# Reading the interface between a minibinder and a phosphatase

Let's begin with the surface our binder covers. It belongs to a phosphatase from unclassified Legionellales, and it is mostly helical. Nonpolar side chains, mixed with serines and threonines, run along it, with several glutamates toward one end and a tryptophan and arginines toward the other.

Here is the target: MRWYFALLGFFATALCADTIDNYVNISNHITTMEMKADRDSQTWARSARNVLAITNESIAETLLETNRIAANAGHPLFCMPQKLTLDASTIRNLLDKALKANPELQSSKDRPTISEIATLAVIEAFPCQKTARYNALKGFDNTSTMQHKEG

And here is the starting binder, 68 residues with three helices: MDEDRRELREIIDEVLEASGGNLSISVLQVIIRRYALMRYERFIDDNPDDDPEFIEPVRQIVREYFFN

A model of the two together, with the target as the first chain:
């Protein structure tokens, strides 16, 4: 009996985790409810949008603050480019990209959370790029150091 | 948002003390979950005059989304 009730509540109430599958279902349901004309549907969509926005803001702010602490200790988790900031819209875009590239996340038996996937997506999107830095220094060596290689 | 940042810092300090100072993915998820829950509660508390039809769905989604 309870598992039937959980299935019936899947859209709005019964699935009780911040999992990727719940995030996607809420996001799709927002789109559906926004297309309806009635007040209750519009209100639900607005309420759900606020929950997702707060969720994504909380992820962004936590990652920024923890990364600042980690960087001060000499071990940053990720490296933001100087003209980019990490905010709720960036988190949403990274989640959407990850889901588009990895649609199996929505049905994974491990039921990954938004927090987990967004964190991994941020780390992957903004690596502390030793490879790019190494290649830039290597290019500098080929251009400048080769010209001045006597000492 | 100074109050939110201060409370986030307190959550981070508590969780890092409990985890021995490590910032693993699982530690970050604990911090994010606690901070998000505080943010939802503050949003609900800061909007007592909002239409009950708006706030009740927020409370319900948060409860089902984070407290299973």
């Amino acid at each position: 009996m309870r598992w039937y009730f959980a299935l019936l509540g899947f859209f709005a109430t019964a699935l009780c985790a911040d999992t990727i599958d719940n995030y996607v279902n809420i996001s799709n349901h927002i789109t559906t409810m926004e297309m309806k004309a009635d007040r209750d549907s519009q209100t639900w969509a607005r309420s759900a949008r606020n929950v997702l926005a707060i969720t994504n803001e909380s992820i962004a702010e936590t990652l920024l603050e923890t990364n600042r602490i980690a960087a001060n200790a000499g071990h940053p988790l990720f490296c933001m480019p100087q003209k980019l900031t990490l905010d709720a819209s960036t988190i949403r875009n990274l989640l959407d990209k990850a889901l588009k590239a990895n649609p199996e996340l929505q049905s994974s038996k491990d039921r990954p959370t938004i927090s987990e996937i967004a964190t991994l997506a941020v780390i992957e999107a903004f690596p502390c790029q030793k490879t790019a830095r190494y290649n830039a220094l290597k290019g500098f060596d080929n251009t400048s150091t080769m010209q001045h290689k006597e000492g | 948002m100074d109050e939110d940042r201060r409370e986030l810092r307190e959550i981070i300090d508590e969780v890092l003390e409990a985890s021995g100072g490590n910032l693993s993915i699982s530690v970050l998820q604990v911090i994010i979950r606690r901070y998000a829950l505080m943010r939802y509660e503050r949003f609900i508390d800061d909007n007592p005059d909002d239409d009950p039809e708006f706030i009740e769905p927020v409370r319900q989604i948060v409860r089902e989304y984070f407290f299973n």

Every structure and outcome we discuss is computed, with binding inferred from modelled complexes and never measured. Each round makes one or two substitutions in the running best, and we compare the variant with that design.

## Round 1: L28I

The L28I variant's predicted grip on the target is no tighter or looser than before. In the binder's second helix, Leu28 rests against target Leu63 and Thr66. Isoleucine, branching closer to the backbone, only grazes that area. The snugger fit seems dispensable, but with nothing gained we keep the starting design.

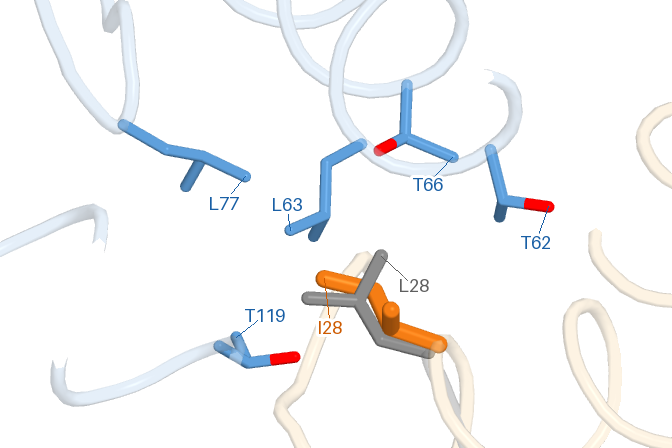
L28I beside target Leu63 and Thr66, with the old side chain gray, the new one orange and target residues blue. In every panel, a dashed line is a polar contact in that particular model; a bond that most other predictions lack is treated as absent in the text.

## Round 2: Q29M and Y40F

Applied to this binder, Q29M with Y40F is predicted to be neutral for binding. Both second-helix substitutions give up a hydrogen bond, to target Thr113 and Thr55 respectively. Met29 lies against target Ser115 and Glu116, while Phe40 keeps the ring's contact with target Val51 and Ile54. Perhaps the lost bonds offer little advantage over bonding to water.

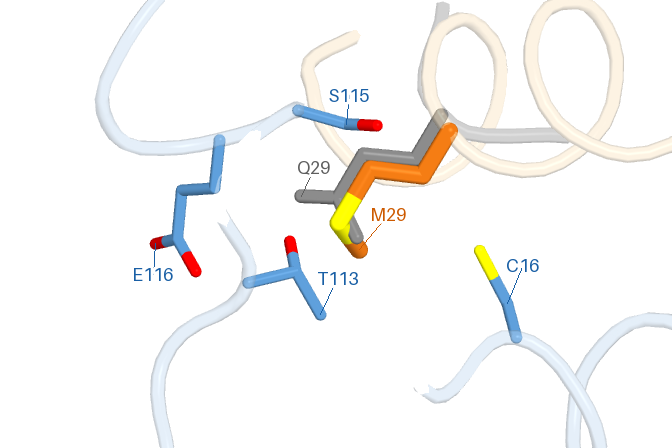
Q29M with target Thr113, Ser115 and Glu116.

## Round 3: E64K and F66Y

Following E64K and F66Y, this binder is expected to bind as tightly as the running best. We are now at the end of its third helix. Glu64 only brushes target Cys16, and lysine finds no lasting partner, so reversing the charge has little to disturb. Either ring at binder position 66 leans on target Asp18.

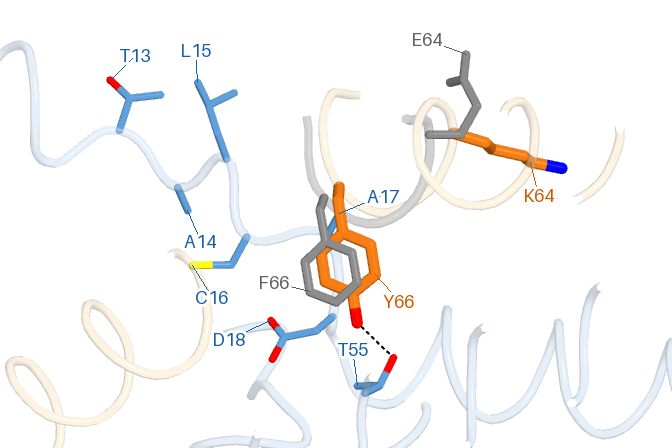
F66Y and E64K near target Cys16, Asp18 and Thr55.

## Round 4: Q60N

Q60N probably makes no difference to modelled binding. Neither glutamine nor the shorter asparagine holds onto the target from this third-helix position, which likely explains the indifference.

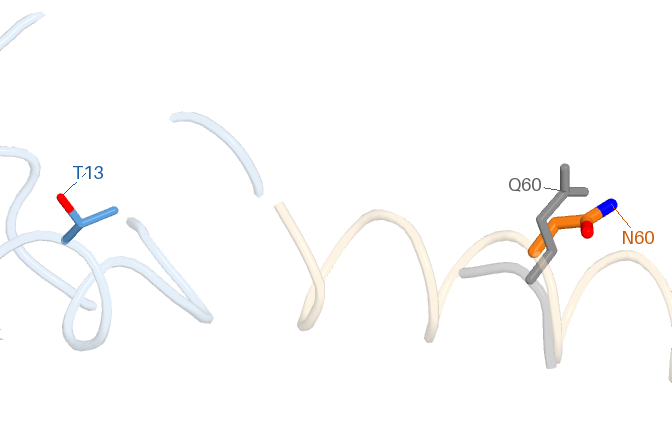
Q60N with target Thr13.

## Round 5: L23N and F54Y

With L23N and F54Y, the predicted grip is looser than before. The binder's loop residue Leu23 sits against target Thr66, and asparagine abandons that contact. In the third helix, Tyr54 keeps phenylalanine's contacts with target Arg46 and Ser47, adding packing on Thr43 and a hydrogen bond to Asn50.

I suspect the loop, especially as nearby binder Ile25 also loses target Thr119, but neither substitution is tested alone. We keep neither.

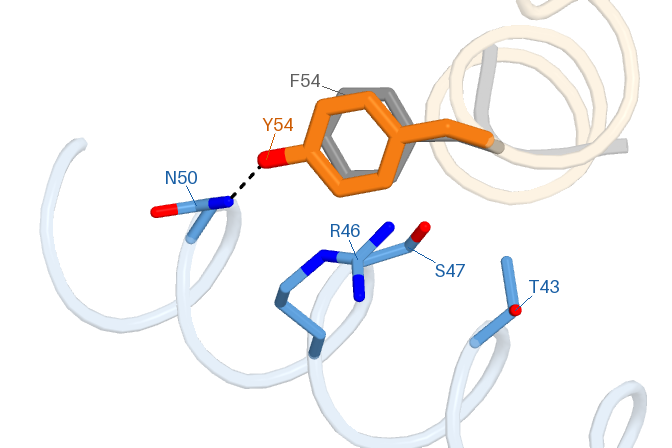
F54Y among target Thr43, Arg46, Ser47 and Asn50.

## Round 6: V58N and E64F

Applied together, V58N and E64F are predicted to be neutral for binding. In the third helix, Val58 nestles against target Ser47 and Val51, and asparagine trades that packing for a hydrogen bond to the serine. Meanwhile, binder Phe64 reaches target Asn22 and Ile26. A gain may offset a loss, or both changes may simply be minor.

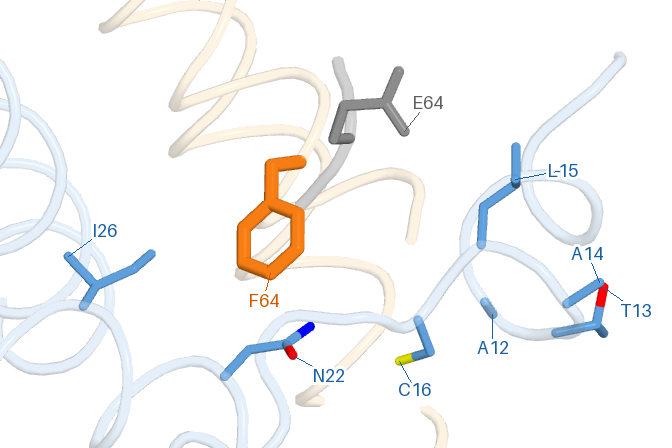
E64F with target Cys16, Asn22 and Ile26.

## Round 7: R9I and F54Q

Following R9I and F54Q, we expect binding as tight as the running best's. The first helix loses the salt bridge from Arg9 to target Glu65. Binder Gln54 keeps a backbone hydrogen bond with target Ser47 but lacks the ring's packing. Those losses appear tolerable, though new contacts from binder Tyr65 to target Tyr23 and Leu52 may compensate.

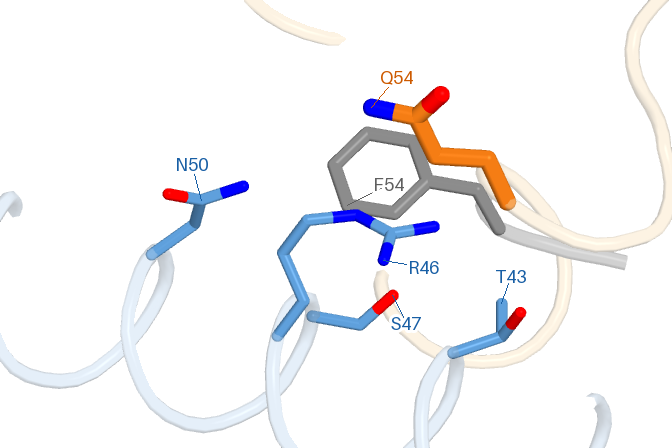
F54Q beside target Arg46 and Ser47.

## Round 8: E53M

E53M probably leaves computed binding unchanged. Early in the binder's third helix, Glu53 forms a salt bridge with target Arg39 but also sits near the negative target Asp40. Methionine removes attraction and repulsion together and settles against that aspartate, so the effects plausibly cancel.

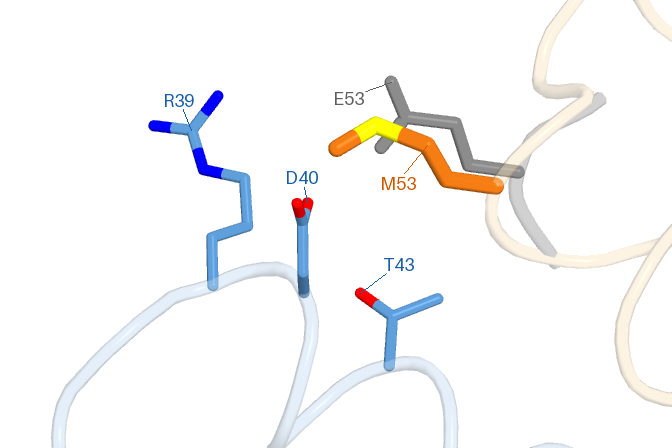
E53M with target Arg39, Asp40 and Thr43.

## Round 9: F43W and F54H

The variant with F43W and F54H has much the same predicted grip as before. In the second helix, Trp43 covers target Asn50 and Ile54 just as phenylalanine does, so the larger ring finds no new partner. Binder His54 exchanges the old contacts with target Arg46 and Ser47 for a hydrogen bond to that arginine.

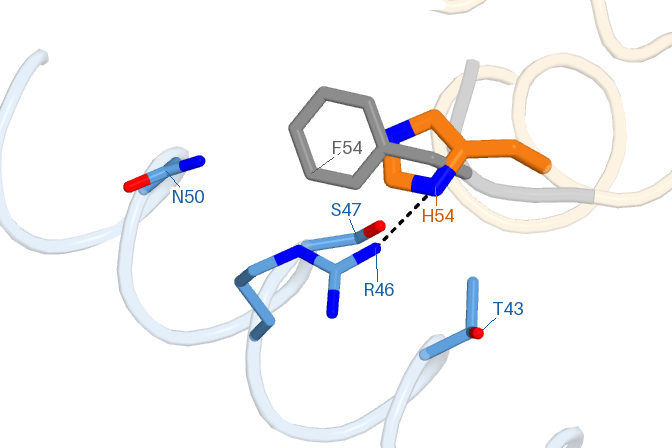
F54H near target Arg46, Ser47 and Asn50.

## Round 10: R33Q

Applied to this binder, R33Q is predicted to be neutral for binding the target. Arg33, in the second helix, hardly reaches target Asp18, whereas glutamine makes a hydrogen bond to it. Polar groups must shed water to pair up, which may cancel the benefit. Our running best is still the starting design.

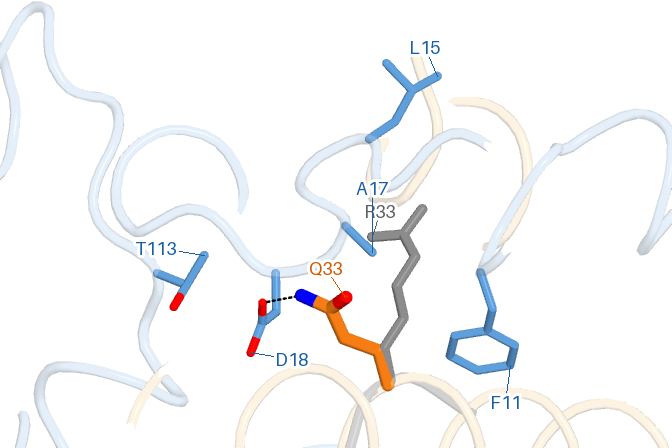
R33Q near target Ala17 and Asp18, with the old binder laid onto the new pose.

## Round 11: P57D

Following P57D, this binder is predicted to bind the target more tightly. Both proline and aspartate lie against target Trp44, so the contact changes are elsewhere. Binder Glu53 now meets target Asp40 and Thr43, and binder Ile61 meets target Ser47, although binder Val58 loses target Val51.

Why might that help? Position 57 is in the binder's third helix, and proline lacks the backbone hydrogen that helices use for bonding. Removing it may let the helix settle better against the target. We carry P57D forward.

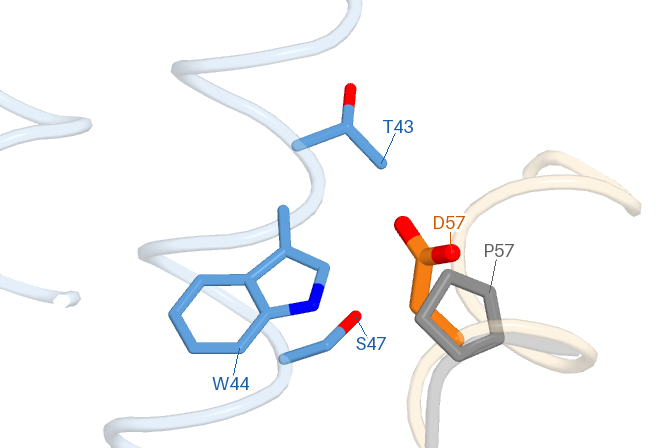
P57D with target Thr43, Trp44 and Ser47.

## Round 12: Y65W

Y65W probably makes no difference to predicted binding. In our new running best, Tyr65, late in the third helix, touches target Asp18, Asn22, Tyr23, Ile26 and Thr55. Tryptophan retains only Ile26. The contacts don't explain why this costs so little, and tyrosine stays.

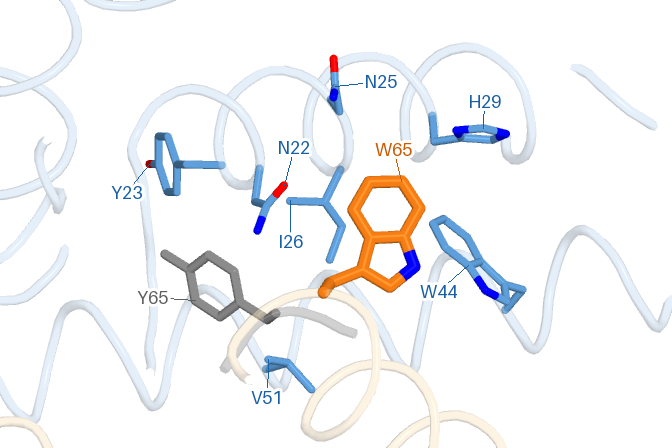
Y65W beside target Asn22, Tyr23 and Ile26.

## Round 13: I12L

The I12L variant's modelled grip is neither tighter nor looser. From the first helix, Ile12 spans target Glu65, Thr66 and Ile69, while leucine reaches only the glutamate. This end of the interface seems tolerant of a change in nonpolar shape.

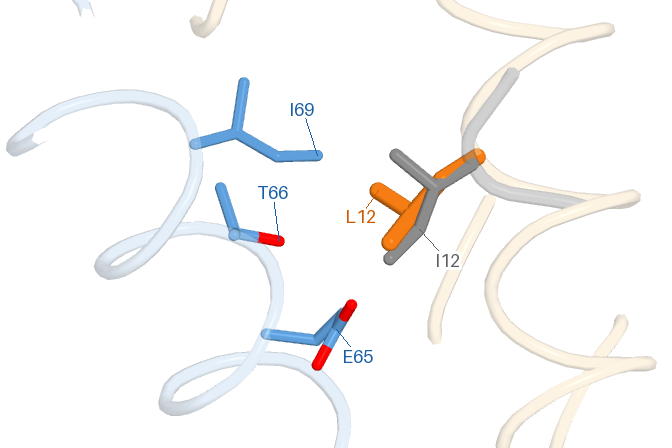
I12L with target Glu65, Thr66 and Ile69.

## Round 14: Y40N and Y65L

Applied to this binder, Y40N with Y65L is predicted to be beneficial for binding. Binder Asn40 lets go of target Val51 but preserves the packing on Ile54 and the hydrogen bond to Thr55. Binder Leu65 still fits against target Asn22, Tyr23, Ile26 and Thr55, giving up Asp18 and a backbone hydrogen bond to Asn22.

Now consider the neighbours. Binder Ala36, Val58 and Ile61 gain contact with target Thr55, Val51 and Ile26, respectively. Trimming two bulky rings may let the helices sit closer, though we cannot credit either substitution alone. Both join P57D in the running best.

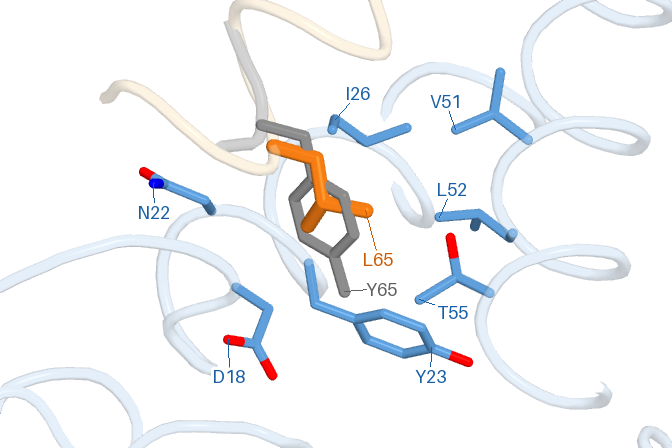
Y65L among target Asn22, Tyr23, Ile26 and Thr55.

## Round 15: D57N

Following D57N, this binder is expected to bind as tightly as the running best. Asparagine rests on target Trp44 as aspartate does. The negative charge therefore seems unnecessary, supporting the idea that round 11's gain comes from removing proline. We keep aspartate.

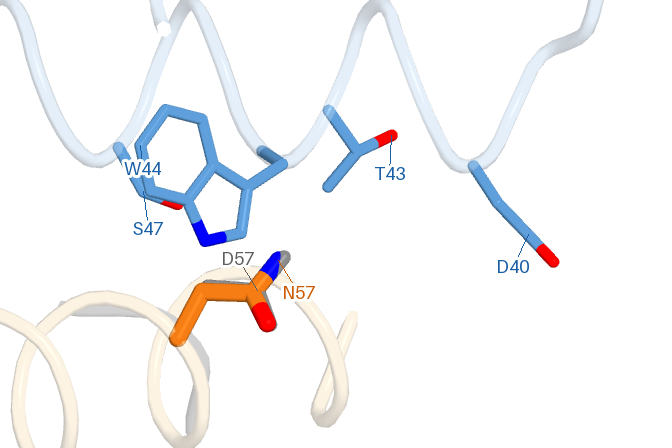
D57N with target Asp40, Thr43, Trp44 and Ser47.

## Round 16: N40W and F54S

N40W with F54S probably impairs binding, according to the prediction. Binder Trp40 loses the hydrogen bond to target Thr55 and only skims Ile54. Binder Ser54 hydrogen-bonds to target Ser47 but gives up the ring's packing across Thr43, Arg46 and Ser47. The salt bridges from binder Asp51 and Glu53 to target Arg39 disappear too. Excess bulk at one site, too little at the other, or both could be responsible, and we drop the pair.

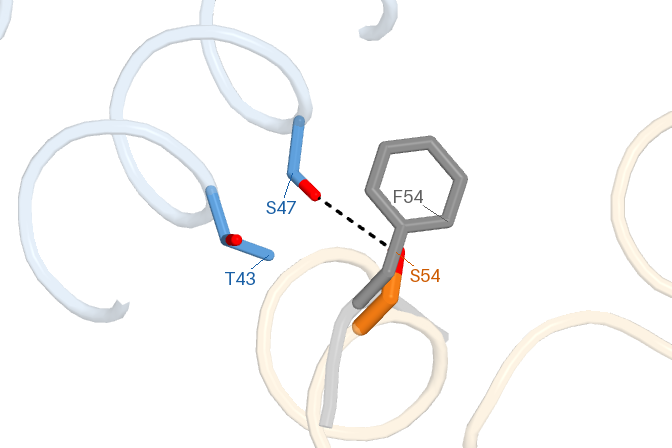
F54S near target Thr43 and Ser47, with the old binder laid onto the new pose.

## Round 17: D50S

The D50S variant's predicted grip is far looser than before. Binder Asp50, in the loop before the third helix, has no stable contact with the target, yet with serine there the binder cannot be placed reliably. Contacts offer no explanation. The aspartate might support the loop's shape or the start of the helix, but that is conjecture. It stays.

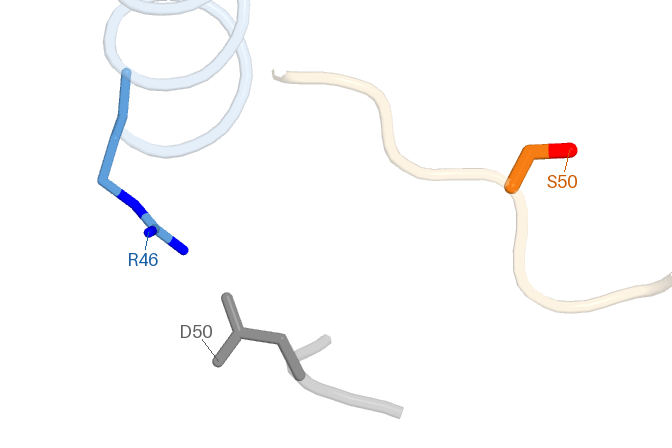
D50S with target Arg46, the variant laid onto the earlier design's pose.

## Round 18: F66W

Applied to this binder, F66W is predicted to be strongly detrimental to binding. Binder Phe66 lies against target Asp18 and Thr55, and the tryptophan variant yields no trustworthy arrangement of the complex. Since tyrosine is tolerated in round 3, albeit in an earlier design, the wider double ring may simply not fit. We retain phenylalanine.

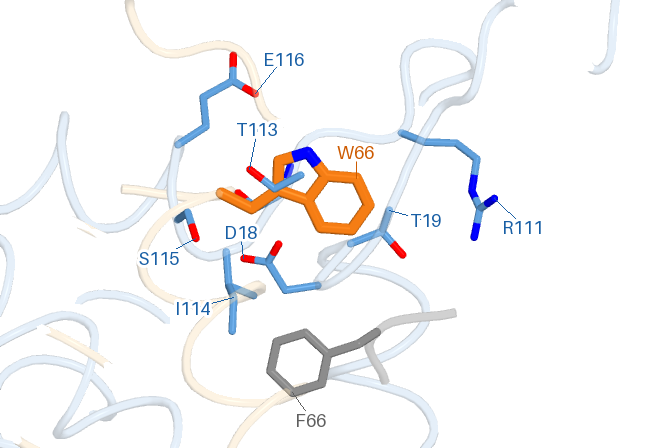
F66W near target Asp18, Thr19 and Ile114, the variant laid onto the earlier design's pose.

## Round 19: D57G and L65F

Following D57G and L65F, predicted binding is as tight as the running best's. Binder Gly57 loses the contact with target Trp44. Binder Phe65 keeps target Asn22, Tyr23 and Ile26, loses Thr55, and adds Ile114 and Asp18, the latter with a hydrogen bond between backbones. These gains may balance the losses, and we adopt neither substitution.

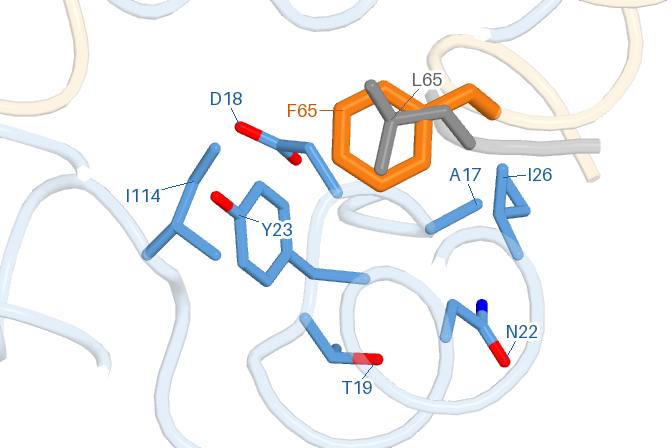
L65F among target Asp18, Asn22, Tyr23, Ile26 and Ile114.

## What this target wants

The best design overall comes from round 14. It carries Y40N, P57D and Y65L, has a confidently modelled interface, and is predicted to bind better than the start.

Here is its sequence: MDEDRRELREIIDEVLEASGGNLSISVLQVIIRRYALMRNERFIDDNPDDDPEFIEDVRQIVRELFFN

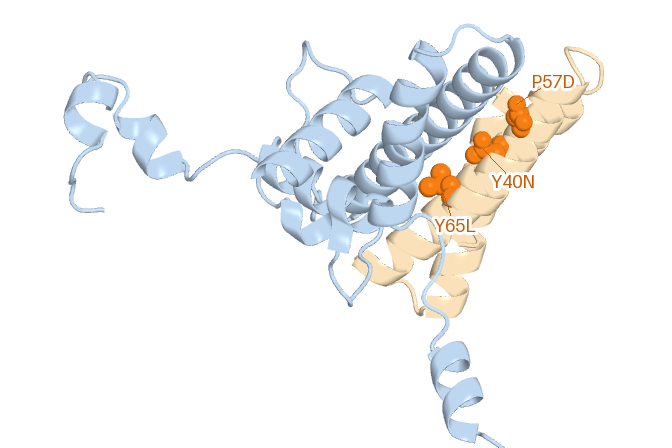
The final complex, target pale blue and binder pale orange, with side chains that differ from the start as orange spheres.

The predictions favor a long nonpolar face. Binder Leu8, Ile12, Leu23, Ile25, Leu28, Ile31 and Ile32 cover the region around target Thr62, Thr66 and Leu120. Binder Phe43, Val58, Ile61 and Val62 continue it over target Ile54, Val51 and Trp44. Polar contacts accompany this packing, with binder Tyr35 and Arg39 engaging target Glu61, and binder Asp51 and Glu53 pairing with target Arg39. Many of these positions are never varied, so their importance is inferred from contacts.

On the binder, the predictions also favor replacing proline at 57, with aspartate or asparagine serving alike, and combining a compact hydrogen-bonding asparagine at 40 with leucine at 65. Position 54 accepts phenylalanine, glutamine or histidine in the combinations tried.

They argue against pairing L23N with F54Y or N40W with F54S, and most strongly against tryptophan at binder position 66 and serine at 50. So keep a single ring at 66, and keep the loop's aspartate, even though it makes no lasting contact with the target.